Side-chain substitutions in a nanobody designed against a Methanospirillum DUF5659 protein

Target, a DUF5659 domain-containing protein from Methanospirillum: MNILKRKRTSKCTSGALVHEYTLSEPVDMSFIGLLGSFGSVEKKVMGDLVMFTFQKDEWFTLKGMSDDPIFYTTCQKSDSKAAEEFIDNLLTTYNNQQQEDGSGV

Starting binder, a nanobody (VHH): QVQLQESGGGLVQPGGSLRLSCSASGSDVEDLSMGWYRQALGKQRELVANILPSGRTVYIDSVKGRFTISRDNAKNMVYLQMNSLKPEDTAVYFCNAVDVARWSFDGDGDYWGQGTQVTVSS

In silico complex, binder last:
Amino acid sequence: MNILKRKRTSKCTSGALVHEYTLSEPVDMSFIGLLGSFGSVEKKVMGDLVMFTFQKDEWFTLKGMSDDPIFYTTCQKSDSKAAEEFIDNLLTTYNNQQQEDGSGV
Amino acid sequence: QVQLQESGGGLVQPGGSLRLSCSASGSDVEDLSMGWYRQALGKQRELVANILPSGRTVYIDSVKGRFTISRDNAKNMVYLQMNSLKPEDTAVYFCNAVDVARWSFDGDGDYWGQGTQVTVSS
């Protein structure tokens, strides 16, 4: 799973920035499960879809849907570098877990 | 603020067809998760179909192959084509829009129409 596109949206509140990330593959339940090890995840089940909100402490929010290659992040401008570093670590961790199933070693 | 208006409901015989329409204002439908829910008398509201900002579609199993969700971004409209209708499809159908970037359990970013009745009876 890699980032294909990142863009700032016009949706801003109280100095918070919202970014849209397009991924190389859809978000799956393994990705949503991994988020739970980094912070709190709230979910709404919509048939076969799961809409989710991830919160890391009080500074970073990530929102999306299962089976969709787009998620949205919200943080203050001063936290933008930390948010990018967190997302890179998250994707690296996810990618390593997908390779450790015994098929790629 | 997003406002939604449904139309196209009515009475049809089993095996018949209807097309529901949802007109949106206040935001572009291509930026929203747009969907149709239904509520039969005495039951909880359930998802029927959804179209994501990416254009990806999702259906519940009971309507797969019979119902098709689509959107027209130029007209800011979402449609539900319902074919091979059955008595169990009888319900009030609601248009729903979700702004995924704003959505919370408190109801932020979650918008609903007033509903349109679909009745499938011989």

The site combines strand residues of the target, including V18, E42 to K44, M46, M51, K63 to M65, I70 and Y72, with loop residues such as K11, D48 and S66 to P69. The nanobody begins with CDR2 beside target D67 and D68, and CDR3 running across the strands. Numbering is sequential along each chain and follows no antibody scheme.

Every structure and outcome here reflects how a predictive model sees the interface, and none comes from an experiment. Each candidate carries substitutions in the binder and is compared with the incumbent, the best design up to that point.

The first candidate pairs V58->F in CDR2 with A101->Y in CDR3 and scores below the starting design. In that design, V58 rests on target L49 and A101 on target Y72. The candidate has no reliable predicted placement, so its contacts cannot be read. One or both aromatic rings may be too bulky, but the pair cannot be separated.

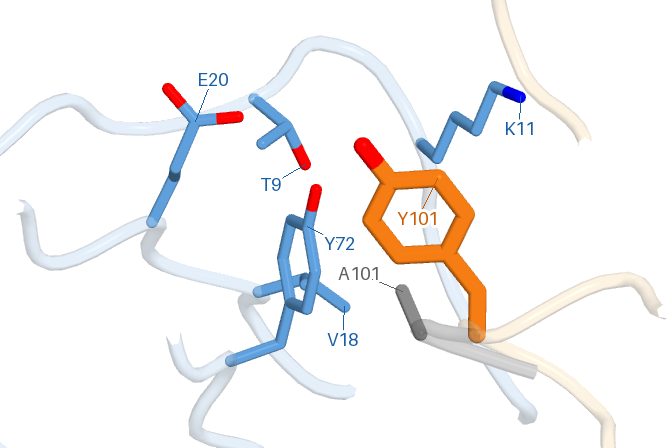
A101->Y near target T9, K11, V18, E20 and Y72, with the old side chain in gray, the new one in orange and target residues in blue. These views use one predicted model apiece and draw its polar contacts as dashes; the text follows the consensus of the predictions, so the two can differ.

R102->N, in CDR3, scores level with the incumbent. The arginine only grazes target K11, T13 and K63, and the asparagine likewise brushes the two lysines, while binder S54 picks up target I70. Removing a positive charge near lysines might be expected to help, but this polar replacement brings no gain.

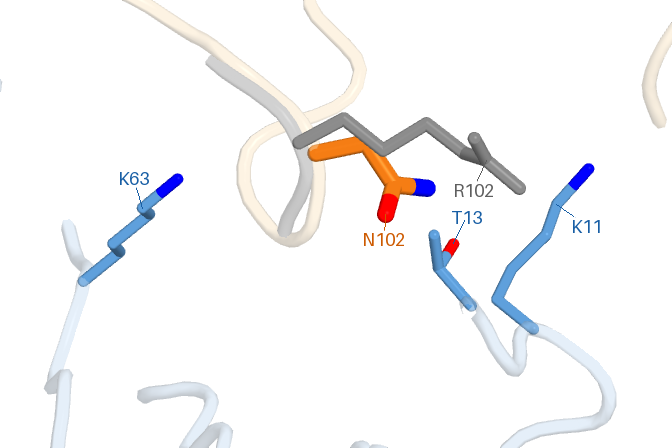
R102->N with target K11, T13 and K63.

With A101->I, the score is essentially unchanged. Isoleucine keeps the contact with target Y72, reaches K11 and V18, and forms a backbone hydrogen bond to K63, while its binder neighbor V100 loses target G64. There is evidently room for a larger nonpolar residue, although filling it is not sufficient.

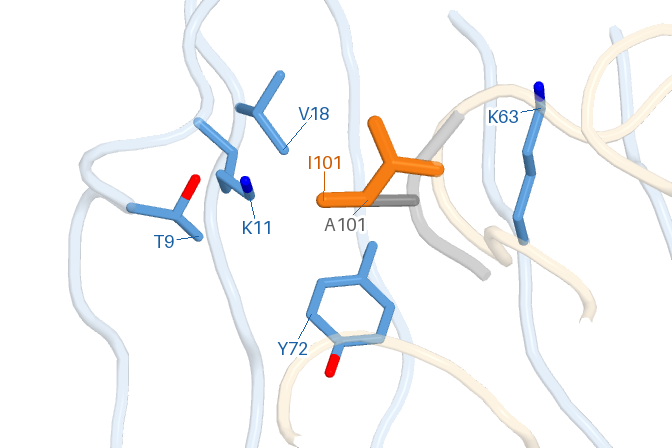
A101->I among target T9, K11, V18, K63 and Y72.

S33->G, in CDR1, scores below the incumbent. Serine lies against target M65, and without it the model cannot settle on a complex. Glycine removes the side chain and frees the backbone, and either effect could be responsible.

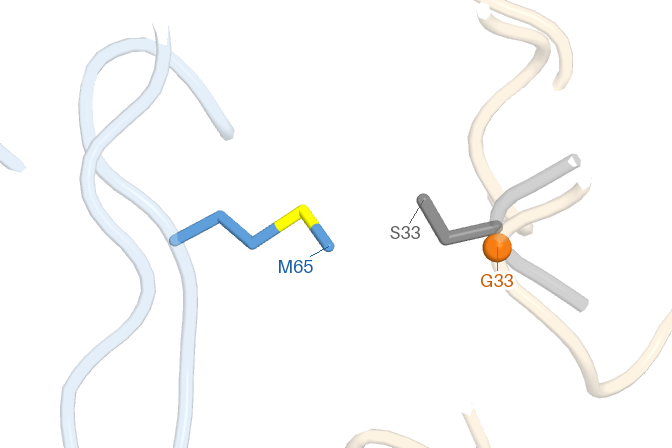
S33->G beside target M65.

Shortening a CDR3 side chain by V100->A gives a score below the incumbent's. Valine nestles against target K63, G64, M65 and Y72, whereas the alanine variant has no dependable pose. The loss of just two methyl groups suggests that this nonpolar fit helps anchor the loop.

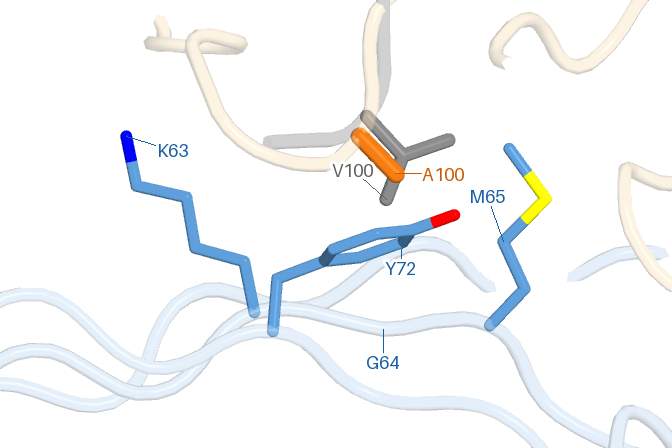
V100->A with target K63, G64, M65 and Y72.

R102->Y together with F105->D leaves the score about where it was. Tyrosine turns a marginal contact into packing on target K11 and a hydrogen bond to the backbone of C12. Aspartate gives up the phenylalanine's packing on target E42 and K43 and brings a negative charge near E42. A gain and a loss may cancel, or both changes may matter little.

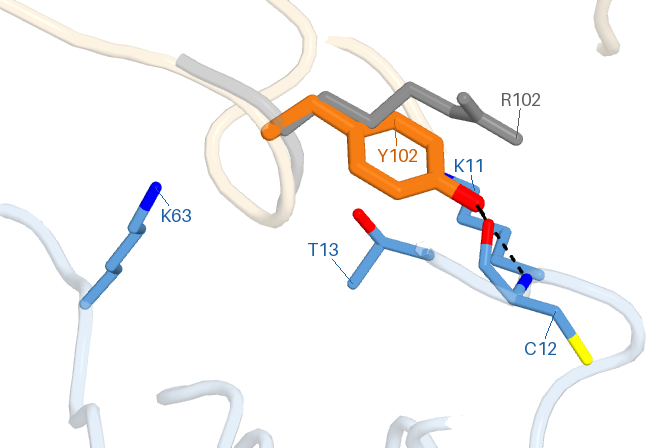
R102->Y near target K11, C12, T13 and K63.

F105->E on its own scores much like the incumbent. Glutamate still lies against target E42, despite their shared charge, and no longer packs on K43. Since an acid is tolerated in place of the ring, position 105 appears to contribute little in this design.

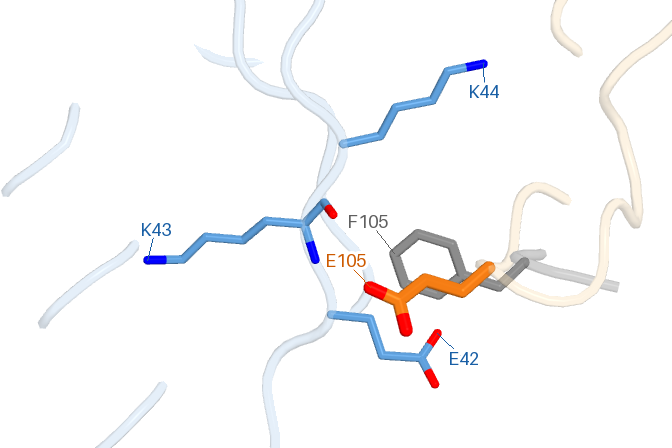
F105->E beside target E42, K43 and K44.

W103->F, in CDR3, scores above the incumbent and replaces it. Tryptophan packs on target K44, M51 and F52, and its backbone hydrogen bonds to K63. Phenylalanine retains M51 and that bond and packs on K63 as well, while binder F105 takes up the contact with K44. The smaller ring probably seats more comfortably between the methionine and the lysine's hydrocarbon stem.

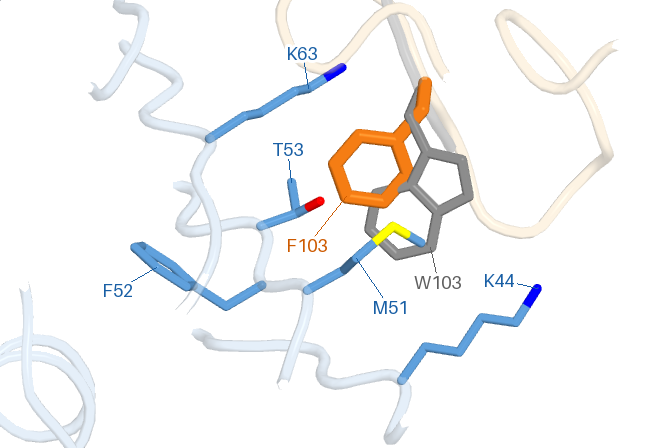
W103->F among target K44, M51, F52, T53 and K63.

On the F103 background, R102->L scores above the incumbent and is carried forward. Leucine packs on target K11, which arginine only skimmed. Binder F105 gains target T53, although binder S33, N50 and L52 lose M65, L49 and D68, respectively. A plausible reading is that leucine offers the lysine stem a nonpolar partner without a competing charge. Charge removal alone seems insufficient, given the earlier result with asparagine.

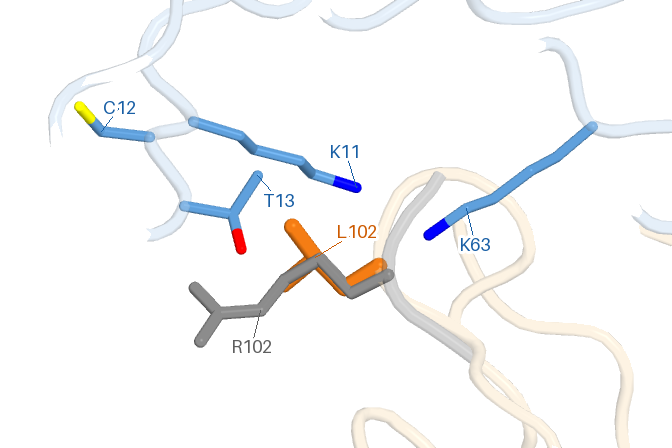
R102->L with target K11, C12, T13 and K63.

The combination of S54->Y in CDR2 and A101->Q scores far below the incumbent. Serine is by now only loosely in touch with target D68, and tyrosine instead hydrogen bonds to E20 and packs on I70. Glutamine keeps target Y72, adds T9, K11 and V18, and hydrogen bonds to T9. These added contacts do not explain the drop, which cannot be assigned to either substitution.

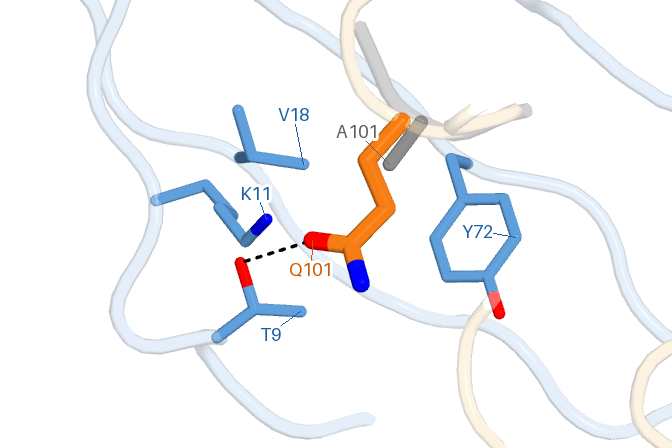
A101->Q near target T9, K11, V18 and Y72.

S54->H with L102->W lands far below the incumbent. Histidine hydrogen bonds to target D68 and lies on P69 and I70, and tryptophan spreads from K11 onto C12, T13 and V18. Elsewhere, binder Y37, L52 and D110 engage target M46, D68 and K44, while F105 leaves T53. Again a richer interface accompanies a poorer result. Enlargement at 54 is common to this candidate and the previous one, which makes it a suspect without establishing the cause.

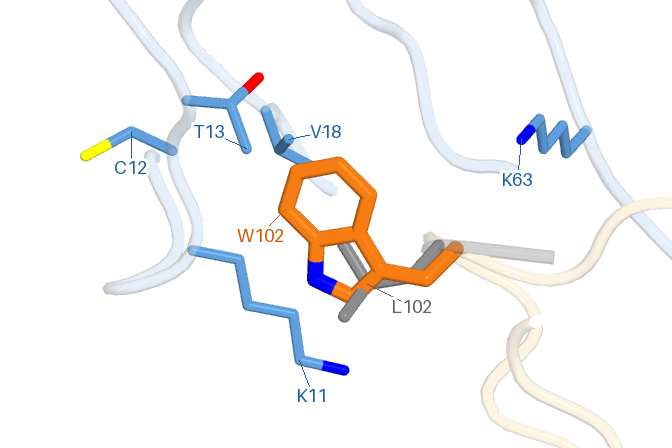
L102->W with target K11, C12, T13, V18 and K63.

D110->E, in CDR3, makes no appreciable difference to the score. In this incumbent the aspartate has no persistent partner, and the longer glutamate forms a salt bridge with target K44. Such a bridge may be worth little when both charges can also interact with water.

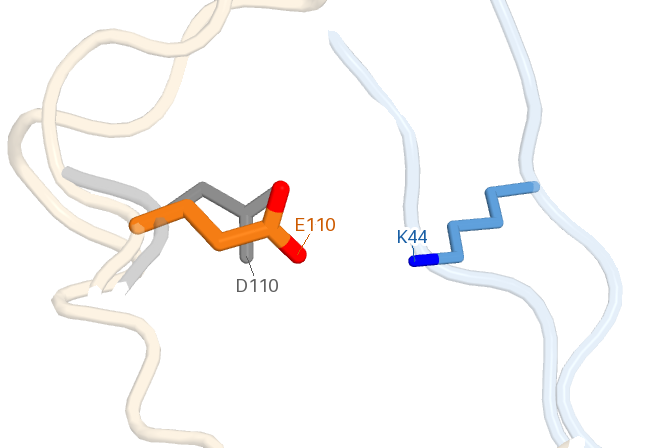
D110->E beside target K44.

A101->P and D108->E, both in CDR3, together score above the incumbent, and both are retained. Proline extends the alanine's contact with target Y72 to K11 and V18, with a backbone hydrogen bond to K63. Neither acid at 108 holds a steady contact. The binder also shifts: Y37, N50 and L52 gain target M46, L49 and D68, while L52 and V58 leave L49 and L102 leaves K11. Isoleucine at 101 reached the same partners without benefit, so proline may help by restraining the loop, but a contribution from E108 cannot be excluded.

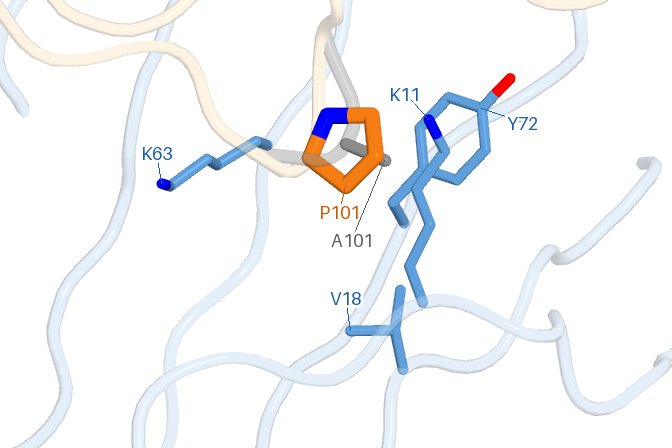
A101->P among target K11, V18, K63 and Y72.

When S54->D is combined with D110->E, the candidate scores far below the incumbent. In the incumbent's pose, S54 hydrogen bonds to target D68 through both backbone and side chain and packs on P69 and I70. Aspartate keeps none of this, and the binder moves, losing the Y37, N50 and L52 contacts just gained and recovering those of V58 and L102. Either acid at 110 pairs with target K44, and D110->E was neutral on an earlier incumbent. Repulsion between binder D54 and target D68 is therefore the likelier cause.

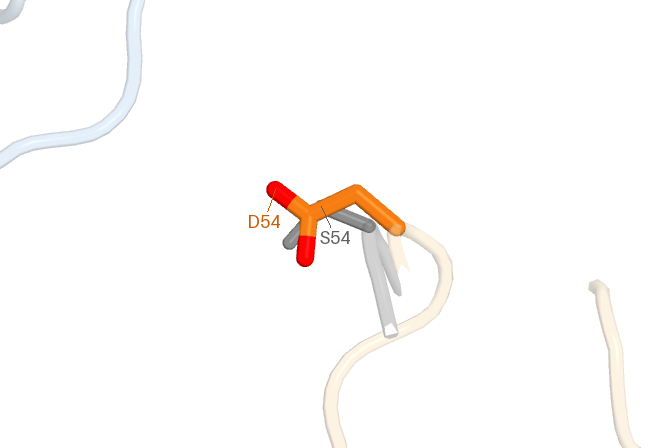
S54->D, with the old binder laid onto the new pose and no target residue close enough to be drawn.

V58->R with V100->Q scores far below the incumbent. V58 now only grazes target D48, whereas V100 still sits against K63, G64, M65 and Y72. No trustworthy pose emerges for the variant. A polar amide in the valine's place could be costly, consistent with the sensitivity seen for alanine, though the arginine may also contribute.

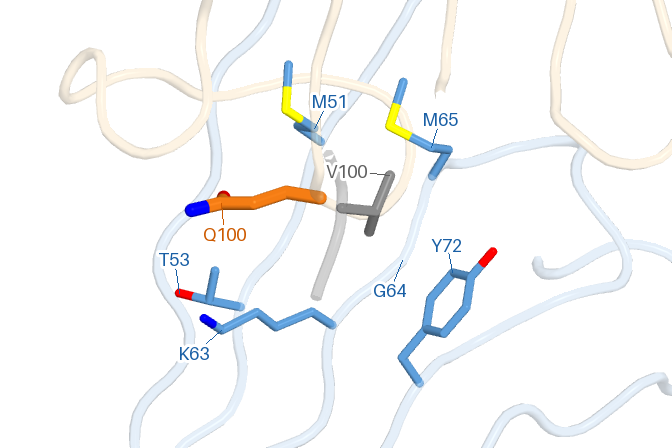
V100->Q near target M51, T53, K63, G64, M65 and Y72, with the variant laid onto the earlier design's pose.

P53->I in CDR2, accompanied by S104->T in CDR3, scores above the incumbent, and the pair is adopted. Proline only skirts target D68, I70 and Y72, while isoleucine packs against the latter two. Binder L52 and R56 also settle onto target D67, and S54 gives up I70. Threonine makes a faint contact with target K63 where serine had no steady one. The nonpolar fit at 53 is the more obvious explanation, although neither substitution is tested alone.

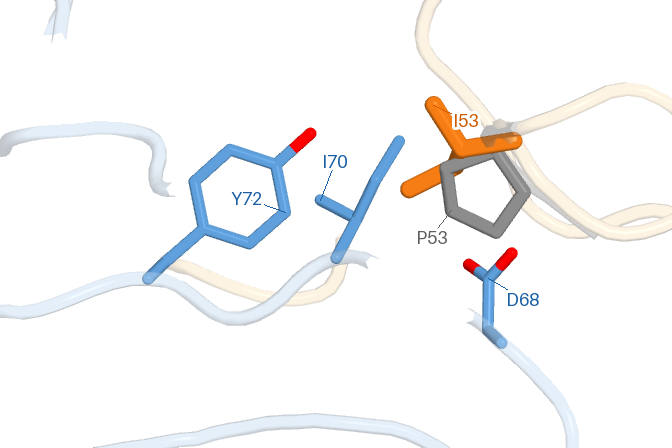
P53->I with target D68, I70 and Y72.

For L52->R, in CDR2, the score is on a par with the incumbent's. Leucine packs on target M65, D67 and D68. Arginine preserves the packing on M65 and D68, hydrogen bonds to the backbones of S66 and D67, and forms a salt bridge with D67. Meanwhile, binder S54 loses its backbone bond to D68, and target M65 exchanges binder V100 for S33. The acidic loop accepts a positive charge, but the gains may be offset by these losses.

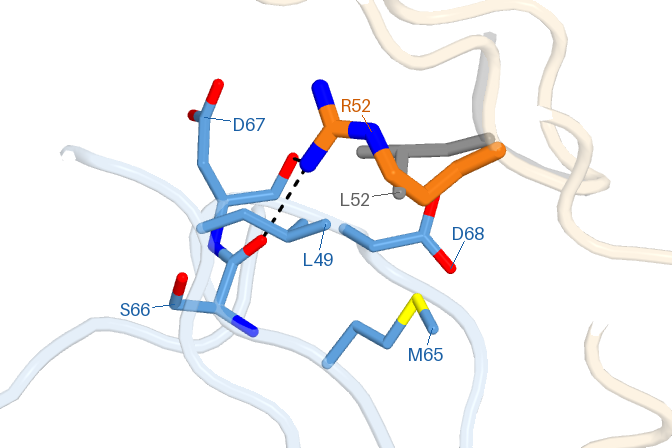
L52->R among target L49, M65, S66, D67 and D68.

P101->K together with the reversion F103->W scores below the incumbent. Lysine retains target V18 and Y72 but loses K11 and the backbone bond to K63, and the salt bridge from binder D99 to K11 disappears. Tryptophan regains target K44 and F52. Both changes could cost something, since lysine brings positive charge toward the target's own lysines and tryptophan has already ranked behind phenylalanine.

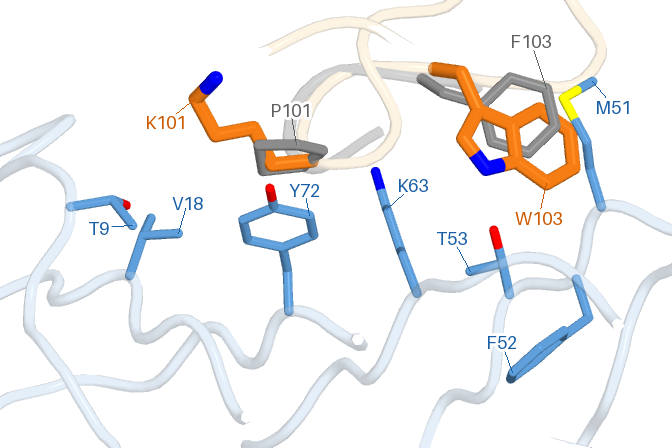
P101->K and F103->W with target T9, V18, M51, F52, T53, K63 and Y72.

I53->R with Y59->I, both in CDR2, scores about the same as the incumbent. Arginine still packs on target I70, trades packing on Y72 for a hydrogen bond, and forms a salt bridge with E20, though it approaches the positive K7. Position 59 loses a slight contact with target D48, and binder D61 no longer sits close to that like charge. Position 53 thus appears to tolerate a long charged side chain that can still cover I70.

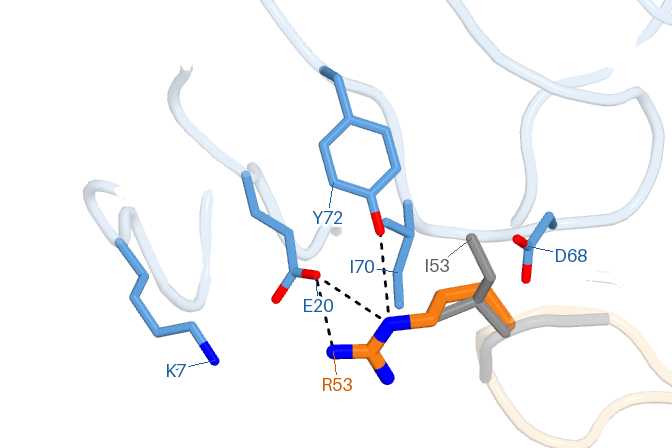
I53->R near target K7, E20, D68, I70 and Y72.

The best design overall carries P53->I, A101->P, R102->L, W103->F, S104->T and D108->E. It scores far above the starting nanobody, and its interface is predicted with confidence.

Final sequence: QVQLQESGGGLVQPGGSLRLSCSASGSDVEDLSMGWYRQALGKQRELVANILISGRTVYIDSVKGRFTISRDNAKNMVYLQMNSLKPEDTAVYFCNAVDVPLFTFDGEGDYWGQGTQVTVSS

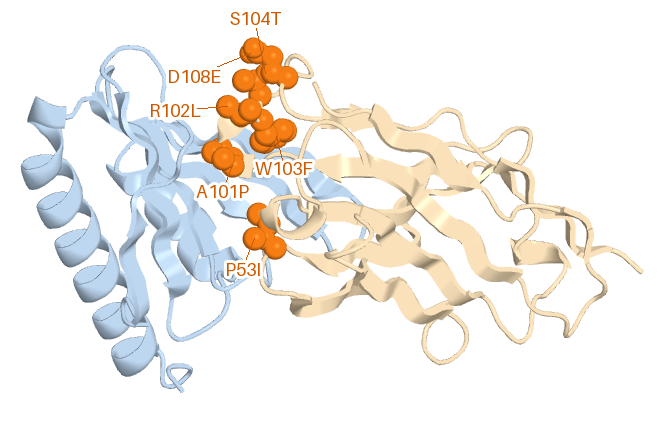
The final complex, with the target in pale blue, the binder in pale orange and side chains that differ from the start as orange spheres.

For this target, the predictions favor a CDR3 that lays moderately sized nonpolar side chains across the strands. Binder V100 fits against target K63 to M65 and Y72, P101 covers K11, V18 and Y72, and F103 rests on M51, with the backbones of both P101 and F103 bonding to K63. Leucine is preferred to arginine at 102, although its contact with K11 does not persist. Binder D99 and D110 complement target K11 and K44, while position 105 tolerated an acid early on.

In CDR2, the predictions favor a side chain at 53 that covers target I70, and a small, uncharged serine at 54 that hydrogen bonds to D68. Binder L52 packs on target M65 and the acidic loop, R56 pairs with D67, and framework Y37, L47 and N50 cover M46 and L49. The changes to avoid are glycine at 33, alanine at 100 and a return to tryptophan at 103. Paired substitutions also argue, less firmly, against an acid or a ring at 54, glutamine at 100, and tyrosine, glutamine or lysine at 101. Additional contacts alone are a poor guide to predicted binding at this site.